Biochemist: The target is the MGS-like domain of the carbamoyl phosphate synthase large chain from Ralstonia nicotianae.

Target sequence: SRLPEKGTVLMTVKDSDKPRAIEVARTLHTLGYPIVATRGTASAIEAAGIPVRVVNKVKDGRPHIVDMIKNGELALVFTTVDETRAAIADSRSIRTAALANRVTYYTTIAGARAAVEGLKHLQNLDVYDLQGLHASL

Starting minibinder sequence: MSPAEERRELLEDFRIFLAETADQLRDIARNPGGPSEESFRRITALGIAALPAVIRRLREIERRS

Folding the sequences together gives this model.
């Protein structure tokens, strides 16, 4: 099967996850995945020299994360939360919208790190499949 | 980071990833609409790729140690 097309990845992570989120974003960028992030996360990613576009949290007005999910603009969502009531509510809205609109999501930075390792492997498989197909023609 | 520490972190990340993937698949199975073809392909492809990805990373760590 073919490697999935490279859609946009949303990142919104709690402060303690930001150092590892930069690593995730760098891998995504190297693989050619466009990145959007909420302001705090985007600031951290941009400061590391990685291109990123800012998207609003639900509470900050439209257009926001849930709009992008409903419009089919996102291929993956990485959302990690702290224990605040507001962050939990935002995360629930994002997860509910992602499930209803069939967008893959991960809610821990560990999950996101493993997911991008899988994406690296999938990209290698896609290149191998194309080279093998050409050789057989 | 030492090779032993790197291996431990990688395996823990993988374990957590599998747990999250299983939870999401269960949620999808309960959704009467089911996943879109693209979303289903993506999550199943990631789940299938996880083991060889971990094996590849473990072999790389071993070569450096």
């Amino acid at each position: 099967s073919r490697l999935p097309e490279k859609g946009t990845v949303l990142m919104t992570v709690k402060d303690s996850d930001k150092p590892r989120a930069i690593e995730v974003a760098r891998t995504l960028h190297t693989l050619g995945y466009p990145i959007v992030a909420t302001r705090g996360t985007a600031s951290a990613i941009e400061a590391a020299g990685i291109p990123v576009r800012v998207v609003n949290k639900v509470k900050d007005g439209r257009p926001h994360i849930v709009d992008m999910i409903k419009n089919g603009e996102l291929a993956l969502v990485f959302t990690t939360v702290d224990e605040t009531r507001a962050a939990i509510a935002d995360s629930r809205s994002i997860r509910t919208a992602a499930l209803a609109n069939r967008v893959t999501y991960y809610t821990t930075i560990a999950g996101a790190r493993a997911a991008v390792e899988g994406l690296k492997h999938l990209q290698n498989l896609d290149v191998y499949d194309l080279q093998g197909l050409h050789a057989s023609l | 980071m030492s090779p032993a520490e790197e291996r431990r972190e990688l395996l823990e990340d993988f374990r957590i990833f599998l747990a999250e993937t299983a939870d999401q698949l269960r949620d999808i199975a309960r959704n009467p609409g089911g996943p879109s073809e693209e979303s289903f392909r993506r999550i199943t492809a990631l789940g299938i790729a996880a083991l060889p990805a971990v094996i590849r990373r473990l072999r790389e760590i071993e070569r450096r140690s």

Structural biologist: The structures here are predictions, and the binding outcomes are computed from them rather than measured.

Biochemist: What does E38D do in the binder's second helix?

Structural biologist: Predicted binding is essentially unchanged. Neither glutamate nor the shorter aspartate keeps steady contact with the target. Binder F17 gains packing against target G111, with no evident benefit. The starting design remains the running best.

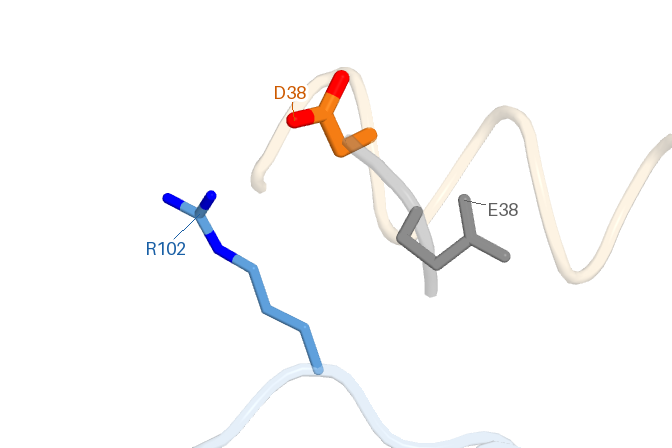
E38D near target R102, with the old binder laid onto the new pose; in close-ups the old side chain is gray, the new one orange and target residues blue. Throughout, dashed lines are the polar contacts of just the one model drawn; a bond that most other predictions lack is treated as absent in the text.

Biochemist: And F17L, in the first helix?

Structural biologist: Predicted affinity is lower. The phenylalanine rests against target Y106, A114 and A115, whereas the leucine variant has no reliably modelled pose. Leucine is also hydrophobic, so I infer that this patch needs the ring's size or flat shape. F17 stays.

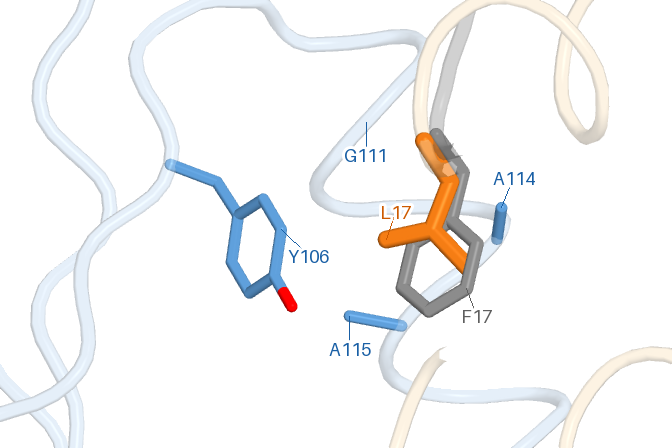
F17L with target Y106, G111, A114 and A115.

Biochemist: How does R41Y compare with the running best?

Structural biologist: The predicted effect is neutral. Neither residue at this second-helix position touches the target consistently, which may be why exchanging a charge for a ring matters so little. We keep R41.

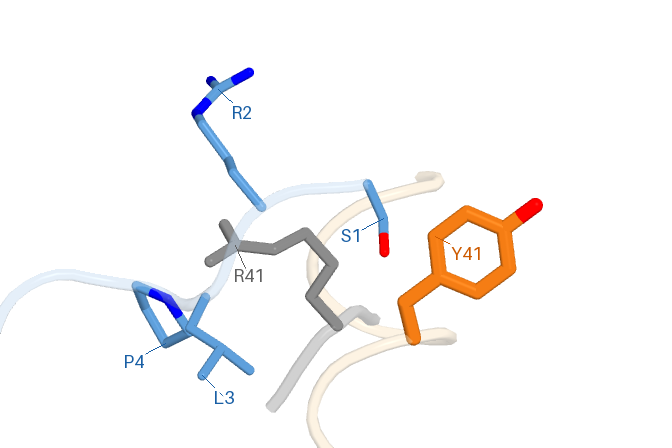
R41Y with target S1, R2, L3 and P4.

Biochemist: What about I43L, further along that helix?

Structural biologist: Predicted binding is stronger, and this variant becomes the running best. Isoleucine packs against target T104, while leucine only grazes T104 and Y106, so the contacts don't explain the gain. Leucine generally suits helices better than beta-branched isoleucine, which could contribute.

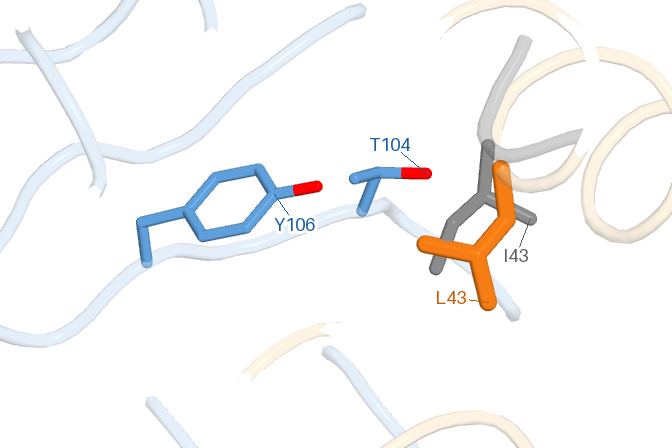
I43L with target T104 and Y106.

Biochemist: With L43 in place, what comes of P35V?

Structural biologist: It lowers predicted affinity. Both residues merely brush target R102 from the loop between the binder's helices, and binder R42 loses its packing on target A75. Proline restricts the backbone, so it may help shape this loop. P35 stays.

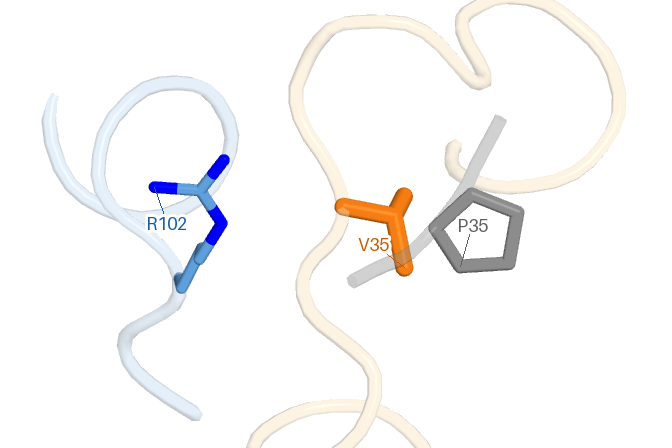
P35V with target R102.

Biochemist: E9K reverses a charge in the first helix. What happens?

Structural biologist: Predicted binding is weaker. The glutamate forms a salt bridge with target R113, while lysine finds no steady partner. The pose shifts, and binder D13 loses its own bridge to R113. Binder I16 and F17 leave target A110 and A115, respectively, though new packing appears nearby. The target's arginine probably favors acidic neighbors, and we keep E9.

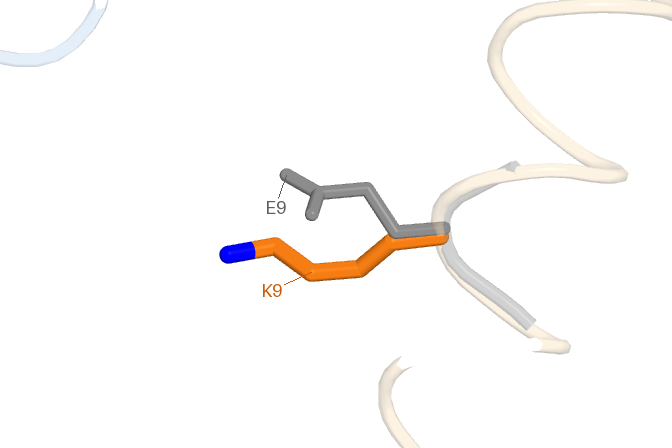
E9K, with the old binder laid onto the new pose and no target residue close enough to draw.

Biochemist: What does A49L do?

Structural biologist: Its predicted effect is negative. This second-helix alanine nestles against target G118, H121 and L122. Leucine keeps the histidine and leucine contacts but loses G118. A glycine lets a neighboring helix approach closely, and the larger side chain may prevent that. A49 stays.

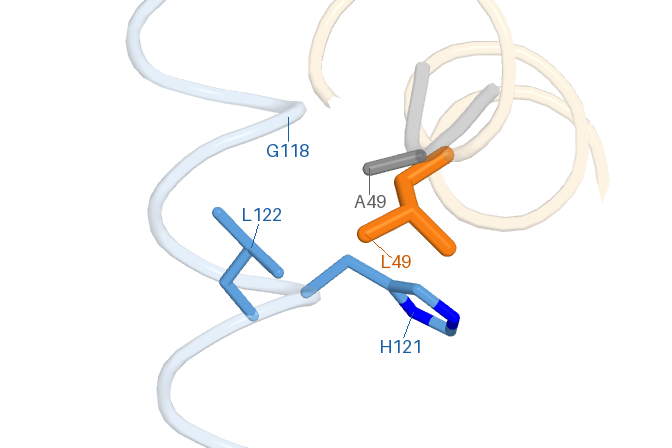
A49L with target G118, H121 and L122.

Biochemist: And R42V, in the same helix?

Structural biologist: Predicted affinity falls. In the running best, the arginine packs against target A75 and hydrogen-bonds to its backbone. Valine touches target T104 instead, as does binder L43. That packing apparently doesn't make up for a long, polar side chain, so R42 is retained.

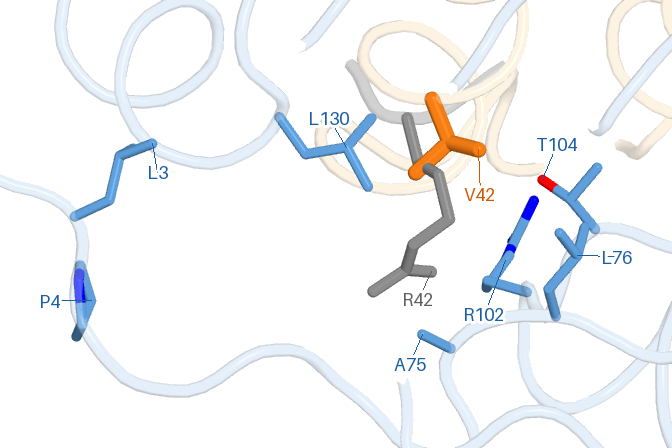
R42V with target L3, P4, A75, L76, R102, T104 and L130.

Biochemist: How does F14W fare in the first helix?

Structural biologist: The variant has weaker predicted binding. Phenylalanine just skims target A114, and tryptophan makes no lasting contact. Binder I16, S39 and R42 lose packing on target A110, R102 and A75, respectively. Binder L43 gains target T104, but binder R57 nears the like-charged target R113. The larger ring may disturb how both helices sit. We keep F14.

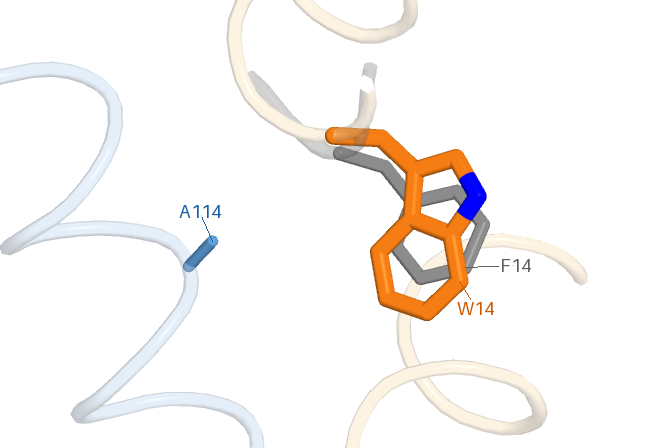
F14W with target A114.

Biochemist: What is the result for A53I?

Structural biologist: Predicted affinity is much lower. Both residues pack against target E117 from the second helix. Farther away, binder D27 and R42 lose target L99 and A75, while binder L43 gains target T104. I suspect the branched side chain is too bulky here and nudges the binder out of position. A53 stays.

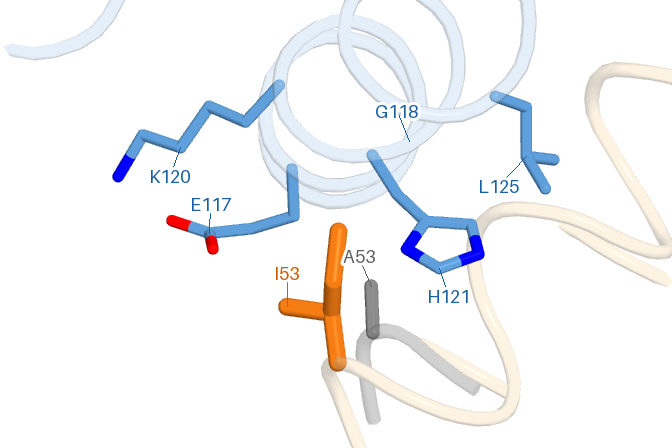
A53I with target E117, G118, K120, H121 and L125.

Biochemist: Back in the loop, what does P35W give?

Structural biologist: A negative predicted effect. Tryptophan packs against target R102, which proline only brushes, but binder R42 and A49 lose packing on target A75 and H121. Since valine also fares worse, proline's backbone constraint may matter more than side-chain contact. The running best keeps it.

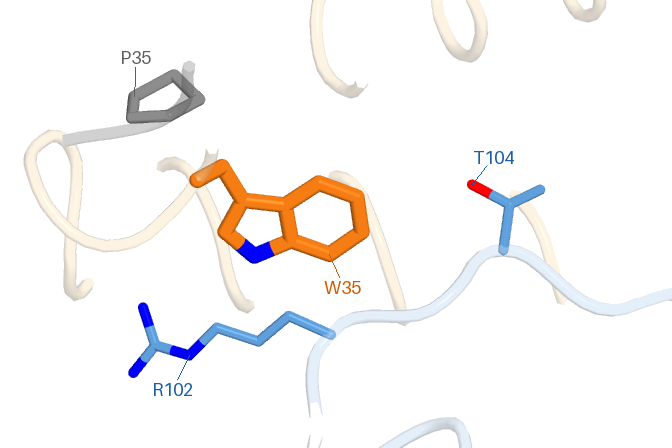
P35W with target R102 and T104, the old binder laid onto the new pose.

Biochemist: What about L46F, in the second helix?

Structural biologist: Predicted binding weakens. Leucine rests on target L119, while phenylalanine also reaches target L76, T104, Y106, A115, G118 and L122. Binder R42 again loses target A75. The ring may crowd this largely hydrophobic site; touching more residues need not mean fitting better. L46 stays.

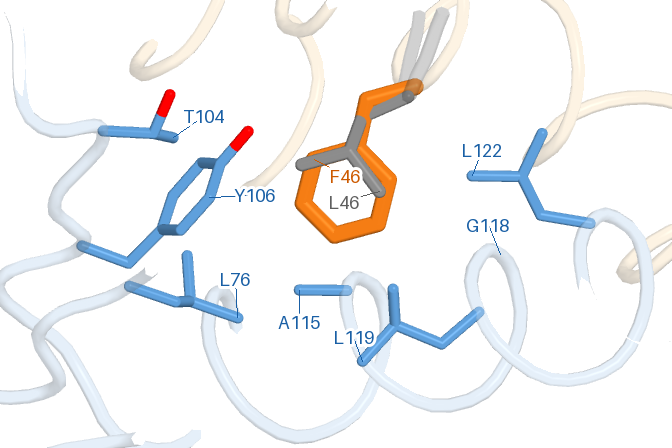
L46F with target L76, T104, Y106, A115, G118, L119 and L122.

Biochemist: And Q24W, in the first helix?

Structural biologist: Predicted affinity drops sharply. Glutamine packs against target Y105 and hydrogen-bonds to its backbone, whereas the tryptophan variant cannot be placed with confidence. A bulky ring probably cannot reproduce the amide's close polar fit, so we retain Q24.

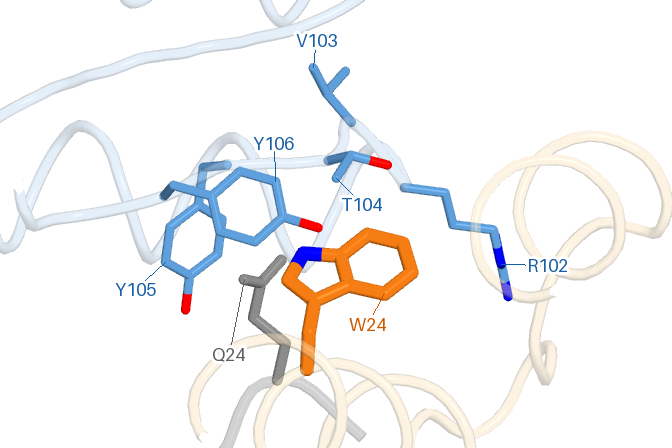
Q24W with target R102, V103, T104, Y105 and Y106.

Biochemist: What happens with R42A?

Structural biologist: The predicted effect is negative. Alanine gives up the arginine's packing and backbone hydrogen bond at target A75 and makes no steady contact of its own. Together with valine, this suggests that reach or polarity is useful here in the running best. R42 stays.

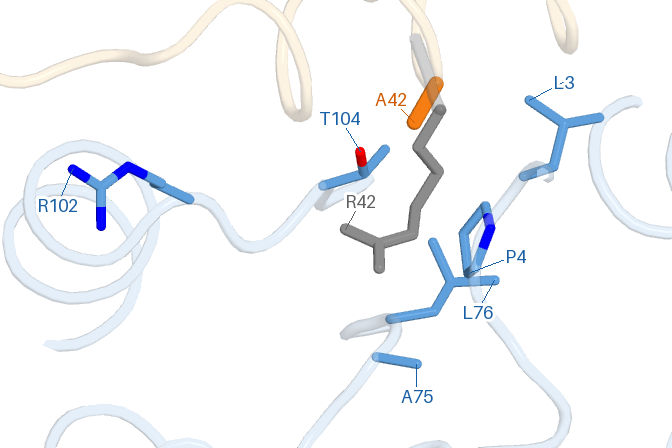
R42A with target L3, P4, A75, L76, R102 and T104.

Biochemist: How does D27Y, late in the first helix, compare?

Structural biologist: Predicted binding is much stronger, making this the running best. Both residues pack against target L99, but an aromatic ring plausibly suits that hydrophobic neighbor better than a carboxylate does. Binder S36 also gains a hydrogen bond to target R102. Binder R42 loses its packing on target A75 here too, so that loss alone is unlikely to explain the earlier setbacks.

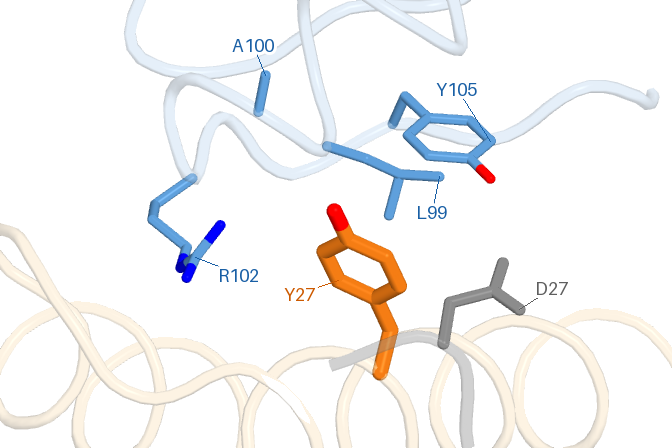
D27Y with target L99, A100, R102 and Y105.

Biochemist: With L43 and Y27 carried forward, what does A49G do?

Structural biologist: It makes predicted affinity far lower. Alanine's packing on target G118, H121 and L122 fades to glancing contact with those residues and E117. Binder I16, L46 and R57 lose packing on target A110, G118 and E117, respectively, and R57 approaches the positive target R113. Glycine may leave a gap and loosen the helix. Since leucine also fares worse, alanine looks well sized, and it stays.

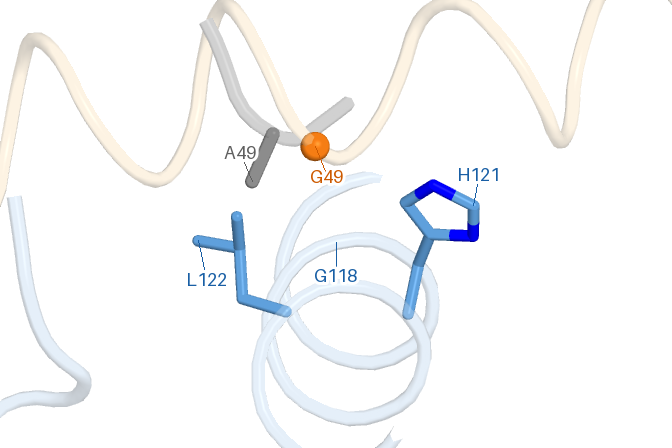
A49G with target G118, H121 and L122.

Biochemist: And P52G, in the same helix?

Structural biologist: The predicted effect is positive, and this becomes the running best. Proline packs against target H121, which glycine scarcely reaches. Binder A49 and R57 also lose packing on target H121 and E117, so contacts don't account for the improvement. Proline lacks the backbone NH needed for helical hydrogen bonding, and removing it may relieve strain.

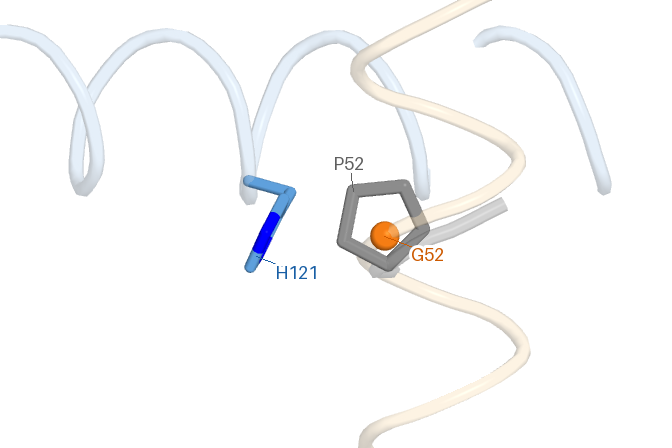
P52G with target H121.

Biochemist: Now that G52 is included, what about A45T?

Structural biologist: Predicted affinity is about the same. Threonine packs against target L122, where this second-helix alanine makes only light contact. Binder L43 and L46 also gain packing on target T104 and Y106. Threonine's poorer helix preference might offset these additions. The running best keeps A45.

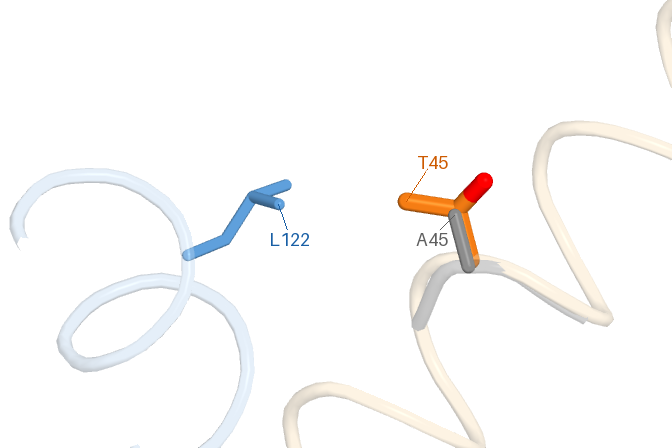
A45T with target L122.

Biochemist: What does E20Y do in the first helix?

Structural biologist: Predicted binding is far weaker. Glutamate lies against target Y105, Y106 and T107, hydrogen-bonding to both the backbone and side chain of T107. With tyrosine, the model gives no dependable pose. A ring and hydroxyl probably cannot substitute for a compact carboxylate at this polar site. E20 stays.

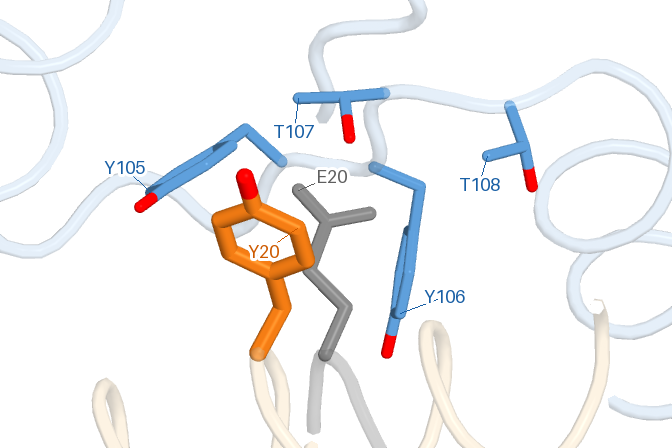
E20Y with target Y105, Y106, T107 and T108.

Biochemist: Which design is best overall?

Structural biologist: The one combining I43L, D27Y and P52G. Its predicted binding is much stronger than the starting design's, and its interface is modelled with confidence.

Final sequence: MSPAEERRELLEDFRIFLAETADQLRYIARNPGGPSEESFRRLTALGIAALGAVIRRLREIERRS

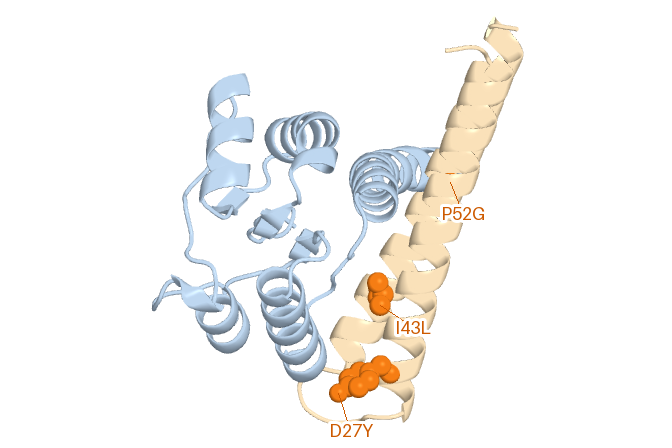
The final complex, with the target pale blue, the binder pale orange and side chains that differ from the start shown as orange spheres.

Biochemist: So what does this target want from a binder?

Structural biologist: On the binder's first helix, the predictions favor acidic E9 and D13 facing target R113, with E9 also bridging to target R20. They favor aromatic F17 against target Y106, A114 and A115, and Y27 against target L99. Between those rings, binder E20, T21 and Q24 hydrogen-bond to target T107, Y106 and the Y105 backbone, respectively, while binder I16 covers target T108 and A110. The roles of D13, I16 and T21 rest on modelled contacts alone.

Around the binder's loop, the predictions favor keeping P35 against target R102, which also hydrogen-bonds with the backbones of binder N31 and G33 and with binder S36 and S39. On the second helix, they favor moderately sized L46 against target G118 and L119, small A49 against target G118 and L122, and small A53 against target E117 and H121. Binder L43 and G52 are preferred, and F14 and R42 are worth keeping, although none makes a firm target contact in the final model.

The predictions argue against lysine at binder position 9, leucine at 17, bulky rings at 14, 20, 24 and 46, large hydrophobic side chains at 49 and 53, glycine at 49 and proline at 52.